# Substitutions in a minibinder for general stress protein 26

The target is a putative stress protein (general stress protein 26) from Alphaproteobacteria.

Target sequence: MAAPTKETIAEAMRELDICMMTTTGDGGWMVSRPMSNNAQVDWDGDNWFFSRPDTRKMRDIQRDPRVTLDFEGDGTWITIRGEAKVHTDAELMREHWTPDIETWFGGDLDPDKVRLIQVEAVEAEIYGRDEGIVKMS

Starting binder: DPDDELTPEMIRAFEIINGYGDENEEEELAALRELFRDNPDLRARLIRVARKQSRSPLRLVEWVLERVQ

Computed backbone of the complex, before any changes:
């Protein structure tokens, strides 16, 4: 089996949707919750999520930006080790805003009521039909 | 499509669902139960809306609602 590349991960990511995002919680324990990849089809090393600002995940990310994203589907597993960046810029939010996100948040984009999380992959690992590690930097 | 209408009760439900599992899970589930009791068609409508989209946060609606009787 040939070593995976960034394109290998991107191709597998197109078929995956829900991940578990793990953050470092209070006292240093890891905490996880499900997150949607929001129909992102051209993974380039970044995963983008919207969240409310008043959540545990946002407090955790501000304290420690290191996160893990874990995807699973159809005999494929992907784990992303990344660093989260939180954006409040409305123009950047609009680039990622979709009709489904609008429904999810109950209306038009309000930059004061949401945050945009960019998870920049440091490393991606794939298991199943493809196996191996892709280092992003 | 009547299911595409974003009613006040749907907005309230999505507000609870999009915060689910990050802090007060039992309080969130109780709020959803009360909302569904007061709006009998709401649960099914939320599921139909979620099923129309394949790759968005709306896909999480069913996962959350499995925890609500």
């Amino acid at each position: 089996m040939a070593a995976p590349t960034k394109e290998t991960i991107a191709e597998a990511m197109r078929e995956l949707d829900i991940c578990m995002m793990t953050t470092t919680g209070d006292g240093g324990w890891m905490v996880s919750r499900p997150m949607s990849n929001n129909a992102q089809v051209d993974w380039d090393g970044d995963n983008w999520f919207f969240s409310r600002p008043d959540t545990r995940k946002m407090r955790d990310i501000q304290r420690d930006p290191r996160v893990t994203l874990d995807f699973e589907g159809d005999g494929t597993w992907i784990t992303i080790r990344g660093e989260a960046k939180v954006h409040t810029d409305a123009e950047l939010m609009r680039e990622h805003w979709t009709p489904d996100i609008e429904t999810w948040f109950g209306g038009d984009l309000d930059p004061d009521k949401v945050r945009l999380i960019q998870v920049e992959a440091v490393e991606a690992e794939i298991y199943g039909r493809d196996e191996g590690i892709v280092k992003m930097s | 499509d009547p299911d595409d209408e974003l009613t006040p009760e749907m907005i309230r439900a999505f507000e609870i669902i999009n915060g689910y599992g990050d802090e007060n899970e039992e309080e969130e589930l109780a709020a959803l139960r009360e909302l569904f009791r007061d709006n009998p068609d709401l649960r099914a409508r939320l599921i139909r809306v979620a099923r129309k989209q394949s790759r968005s946060p709306l896909r999480l609606v069913e996962w959350v609602l499995e925890r609500v009787q």

All structures and binding outcomes here are computed predictions, not measurements.

## Candidate 1

The starting binder is the current lead. What does D to G at position 41 do?

Prediction: Affinity is about the same. This helix 3 position makes no steady target contact with either residue, although elsewhere binder N18 loses its packing against target F105.

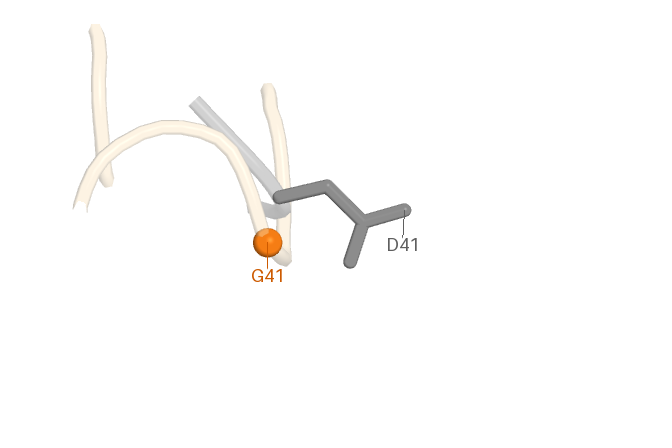
D to G at position 41, with the old residue gray, the new orange, and no target residue (otherwise blue) close enough to draw. Throughout, dashed lines are the polar contacts of just the one model drawn; the discussion ignores those that don't recur across predictions.

## Candidate 2

What follows from D to E at position 22 with R to F at position 59?

Prediction: Affinity is lower, and the binder cannot be reliably placed. In the current lead, loop residue D22 forms salt bridges with target R33 and K57, while binder R59 only grazes target D17 and I18. Either substitution could be responsible.

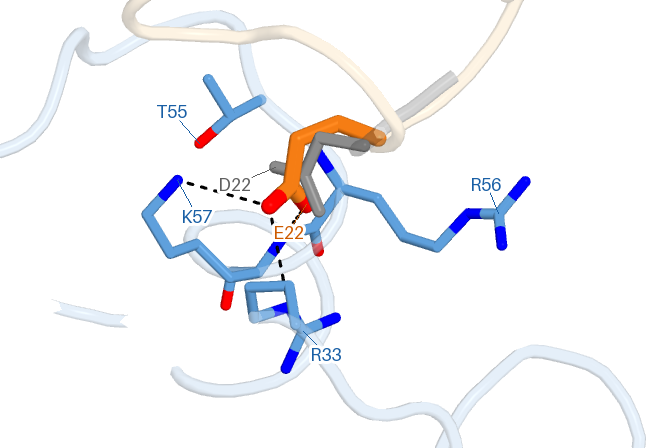
D to E at position 22, with target R33, T55, R56 and K57.

## Candidate 3

How does N to G at position 18 fare?

Prediction: Modelled affinity is lower, with no dependable pose. In helix 1, binder N18 hydrogen-bonds to the backbone of target W104 and rests against W104 and F105. Glycine offers no side chain for packing and may loosen the helix.

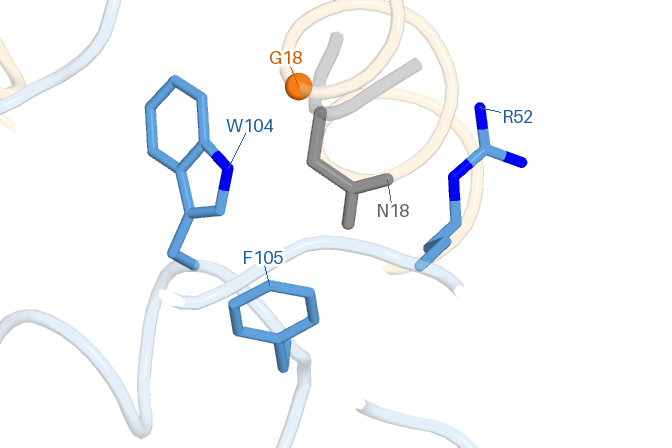
N to G at position 18, with target R52, W104 and F105.

## Candidate 4

What about P to L at position 57?

Prediction: This gives lower predicted affinity and an uncertain placement. Binder P57, early in helix 4, nestles against target S36, I101 and W104. Leucine is also nonpolar, but its branched end may fit that space poorly.

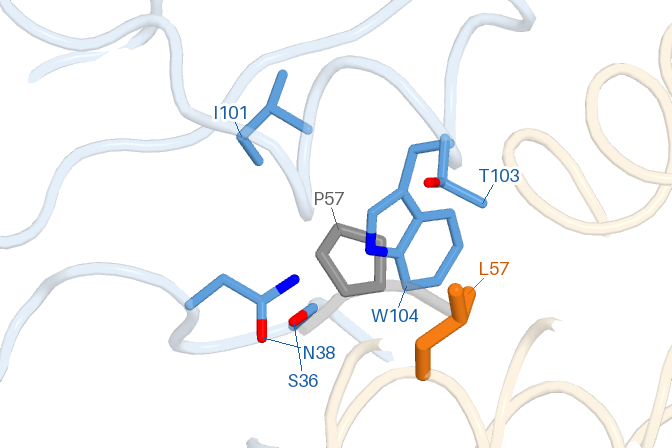
P to L at position 57, with target S36, I101 and W104.

## Candidate 5

What happens with N to A at position 18 and P to M at position 57?

Prediction: Affinity is essentially unchanged. Binder A18 still touches target W104 but loses the hydrogen bond and the F105 contact. Binder M57 keeps target W104 and trades S36 and I101 for T103, perhaps because an unbranched chain can bend to fit. Contacts also shift elsewhere, so gains and losses may cancel.

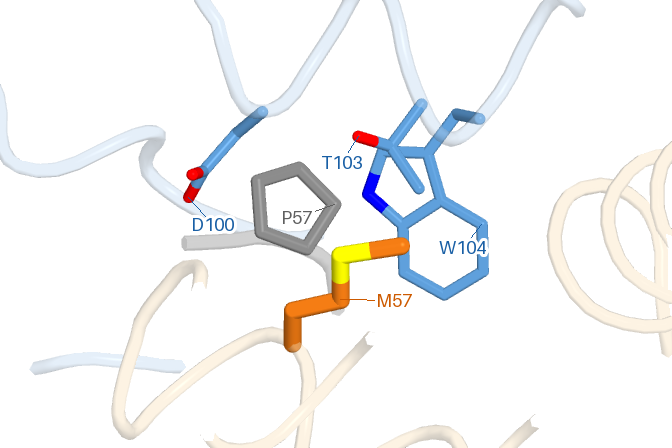
P to M at position 57, with the old binder laid onto the new pose beside target D100, T103 and W104.

## Candidate 6

What does D to E at position 22 do alone?

Prediction: Predicted affinity is lower, with no reliable pose, so this substitution could account for candidate 2. Besides its salt bridges, binder D22 hydrogen-bonds to target T55 and the backbone of R56 and K57. Glutamate keeps the charge, but its extra carbon probably pushes the carboxylate out of this network.

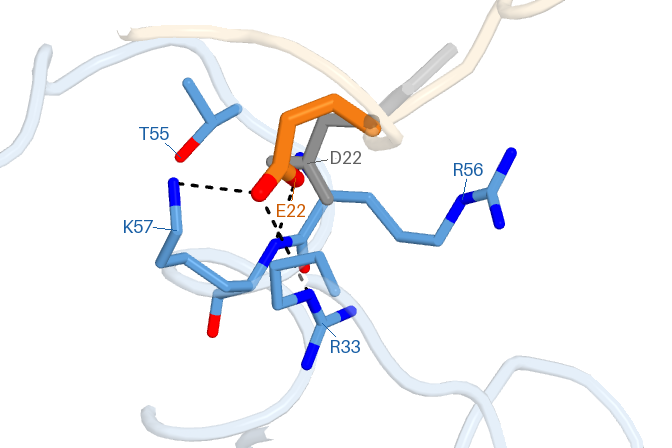
D to E at position 22, with target R33, T55, R56 and K57.

## Candidate 7

How do P to W at position 57 and W to F at position 63 fare together?

Prediction: The pair has lower predicted affinity and an unresolved placement. A rigid indole may crowd target S36, I101 and W104 where proline fits. However, binder W63, which lies against target P34, changes too, so the cause is not isolated.

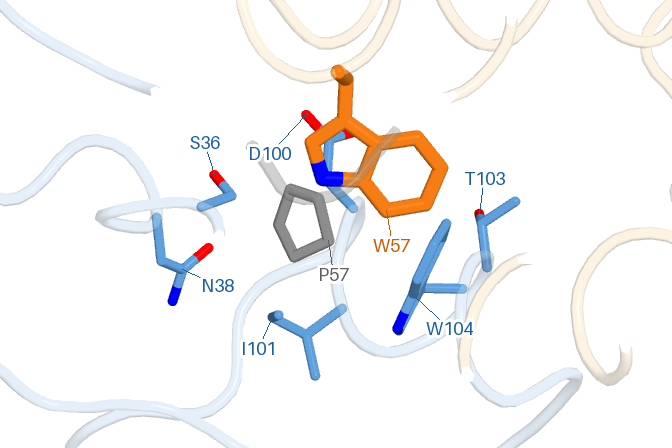
P to W at position 57, with the variant laid onto the earlier pose beside target S36, I101 and W104.

## Candidate 8

What comes of E to D at position 23?

Prediction: Affinity stays about level. The shorter acid keeps the salt bridge to target R59 and adds one to target R56. This loop position apparently accepts either length.

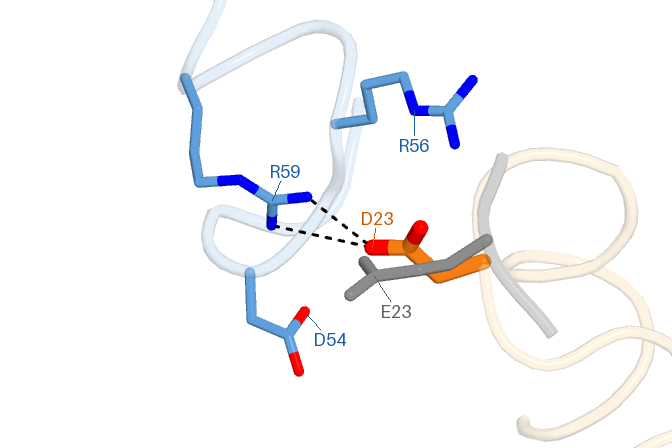
E to D at position 23, with target D54, R56 and R59.

## Candidate 9

What about L to H at position 6 with L to K at position 58?

Prediction: There is little change in predicted affinity. Binder H6 touches target G106 as leucine does, while K58 gives up packing against target D100, T103 and W104. That packing appears dispensable in this combination.

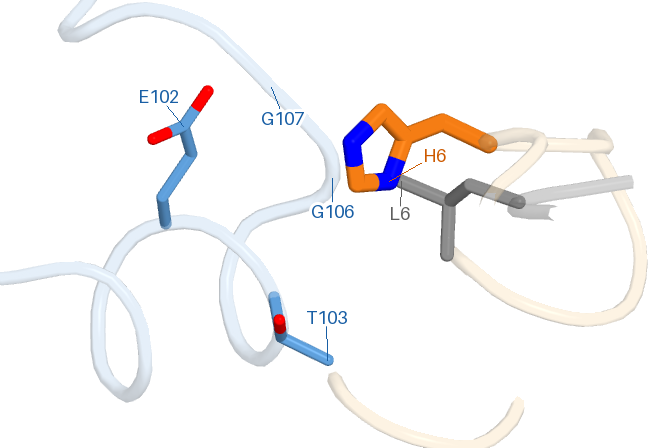
L to H at position 6, with target T103 and G106.

## Candidate 10

How does S to Q at position 56 compare?

Prediction: Affinity is lower, and the docking is uncertain. Binder S56, near the start of helix 4, hydrogen-bonds to target D100 and, through its backbone, to target S36. Glutamine is polar too, but may be too long for this close approach.

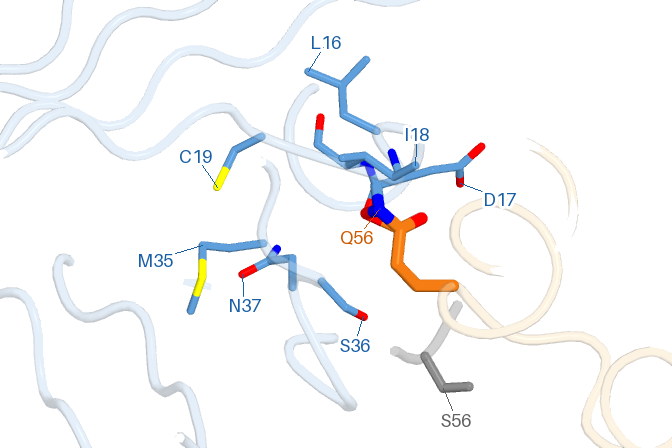
S to Q at position 56, with target D17, I18 and S36.

## Candidate 11

What follows from V to Q at position 49 with S to H at position 56?

Prediction: Lower affinity is expected, with no trustworthy pose. Binder V49 in helix 3 only brushes target T103, whereas S56 bonds to target S36 and D100. Crowding by the histidine ring is plausible, though either substitution could contribute.

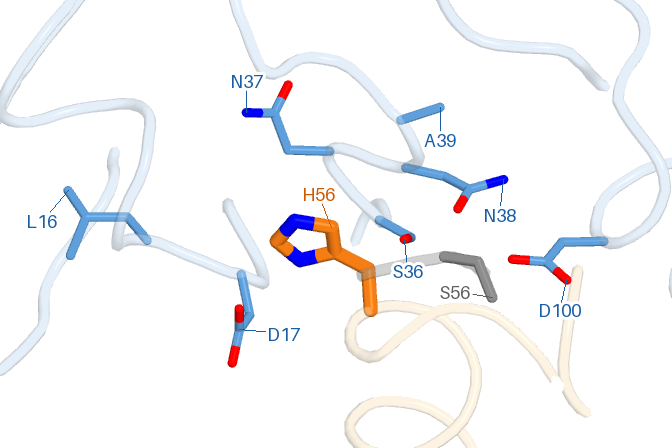
S to H at position 56, with target S36, N38 and D100.

## Candidate 12

What does S to M at position 56 do?

Prediction: Modelled affinity is again lower, without a settled placement. Methionine cannot replace serine's hydrogen bond to target D100. Every replacement tried here is larger than serine, which suggests that space is limited.

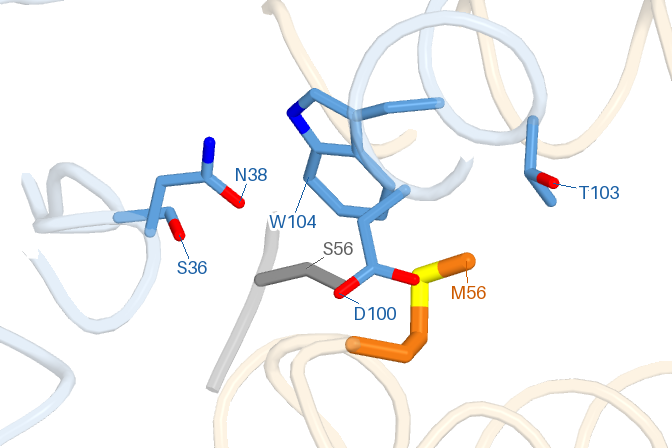
S to M at position 56, with target S36, D100 and W104.

## Candidate 13

What happens with Y to F at position 20 and P to M at position 57?

Prediction: Predicted affinity is far higher, and this candidate replaces the starting binder as the current lead. Binder Y20 has no steady contact, whereas F20, lacking the hydroxyl, grazes target R33 and P34. Binder M57 lies across target T103 and W104, leaving proline's contacts with S36 and I101.

Elsewhere, binder E15 gains a salt bridge to target R52 and binder E23 bonds to the backbone of target R56, while binder N18 loses its hydrogen bond. Better nonpolar packing may contribute, but neither substitution is tested alone, and M57 brings no net gain in candidate 5.

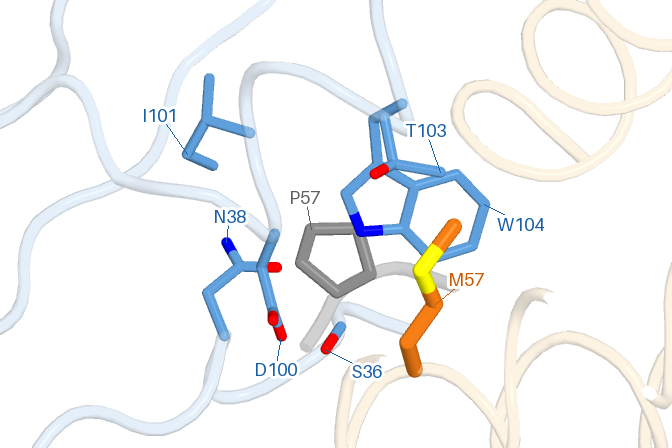
P to M at position 57, with target S36, I101, T103 and W104.

## Candidate 14

With F20 and M57 carried forward, how does E to Y at position 15 fare?

Prediction: Affinity is roughly unchanged, so the current lead stands. Binder Y15 loses the salt bridge to target R52 but lies against R52 and F105. Binder E28 now pairs with that arginine, possibly compensating.

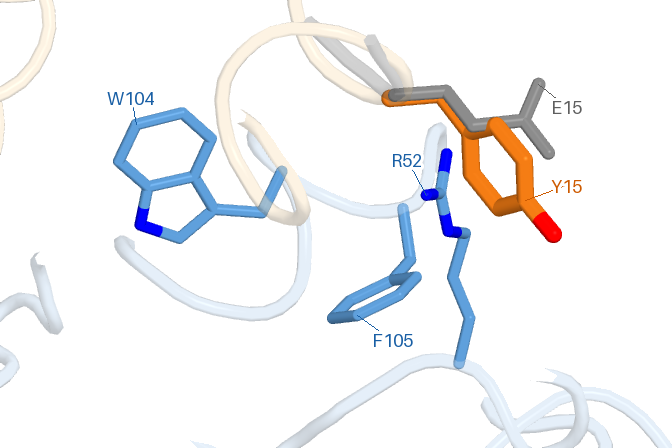
E to Y at position 15, with target R52, W104 and F105.

## Candidate 15

What comes of V to M at position 61?

Prediction: Far lower affinity is predicted, and no convincing pose emerges. Binder V61 in helix 4 meets target W104, which other binder side chains also surround. The longer methionine probably overfills this cluster.

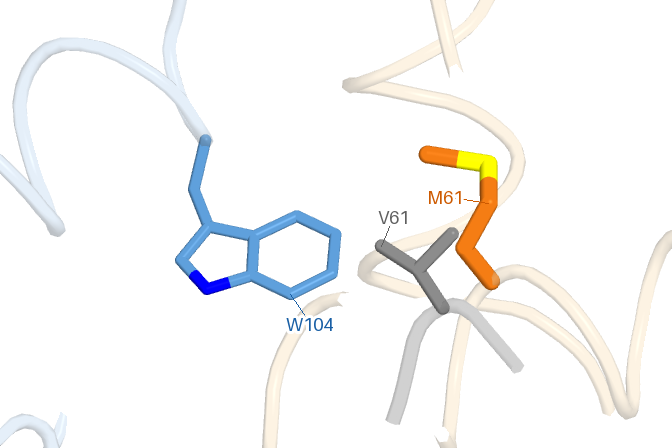
V to M at position 61, with target W104.

## Candidate 16

What about G to N at position 19?

Prediction: Modelled affinity is higher, and N19 joins the current lead. Glycine makes no steady target contact, while asparagine reaches from helix 1 to hydrogen-bond with target K57. This may outweigh the lost bond between binder E23 and the backbone of target R56.

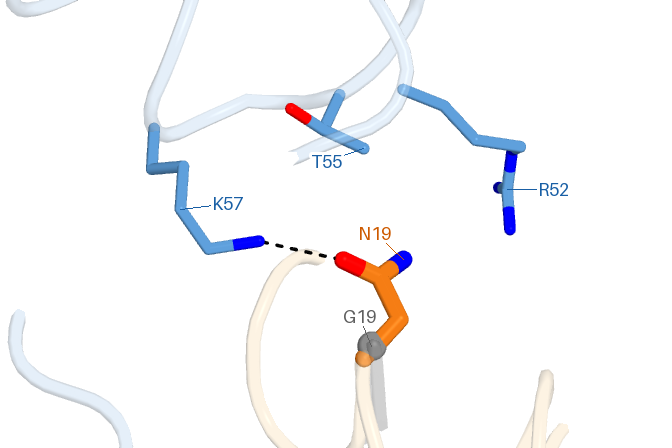
G to N at position 19, with target R52, T55 and K57.

## Candidate 17

What does W to F at position 63 do alone?

Prediction: The substitution gives higher predicted affinity and is kept. Both rings rest on target I18 and P34, so the contacts do not explain the gain. The result hints that W57 is the liability in candidate 7, although the backgrounds differ.

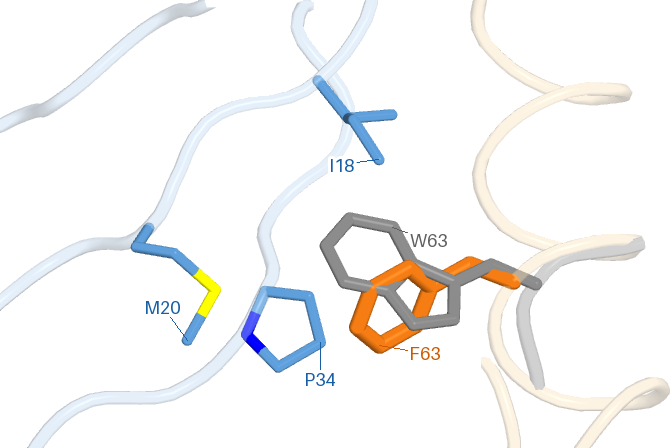
W to F at position 63, with target I18, M20 and P34.

## What this target wants from a binder

The best design overall: DPDDELTPEMIRAFEIINNFGDENEEEELAALRELFRDNPDLRARLIRVARKQSRSMLRLVEFVLERVQ

It carries N19, F20, M57 and F63, and its predicted affinity is far higher than the starting binder's.

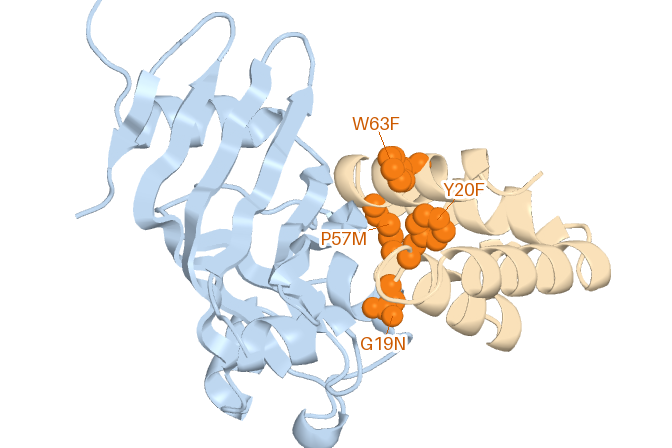
The final complex, with the target pale blue, the binder pale orange and the substituted side chains as orange spheres.

The predictions favor a largely nonpolar cradle for target W104, built from binder F14, I17, N18, M57, L60 and a compact V61. Phenylalanines at binder positions 20 and 63 cover target P34, though F20 and M57 are supported only as a pair.

They also favor closely fitted polar groups: binder D22 between target R33 and K57, binder N19 bonding to that same lysine, and an acid of either length at position 23 facing target R59. Binder position 56 is best left a small serine, its backbone bonded to target S36.

The changes to avoid, by these predictions, are longer side chains at binder positions 22, 56 and 61, glycine at 18, and leucine or probably tryptophan at 57. Keeping a residue's charge or nonpolar character is not enough where its shape must also fit.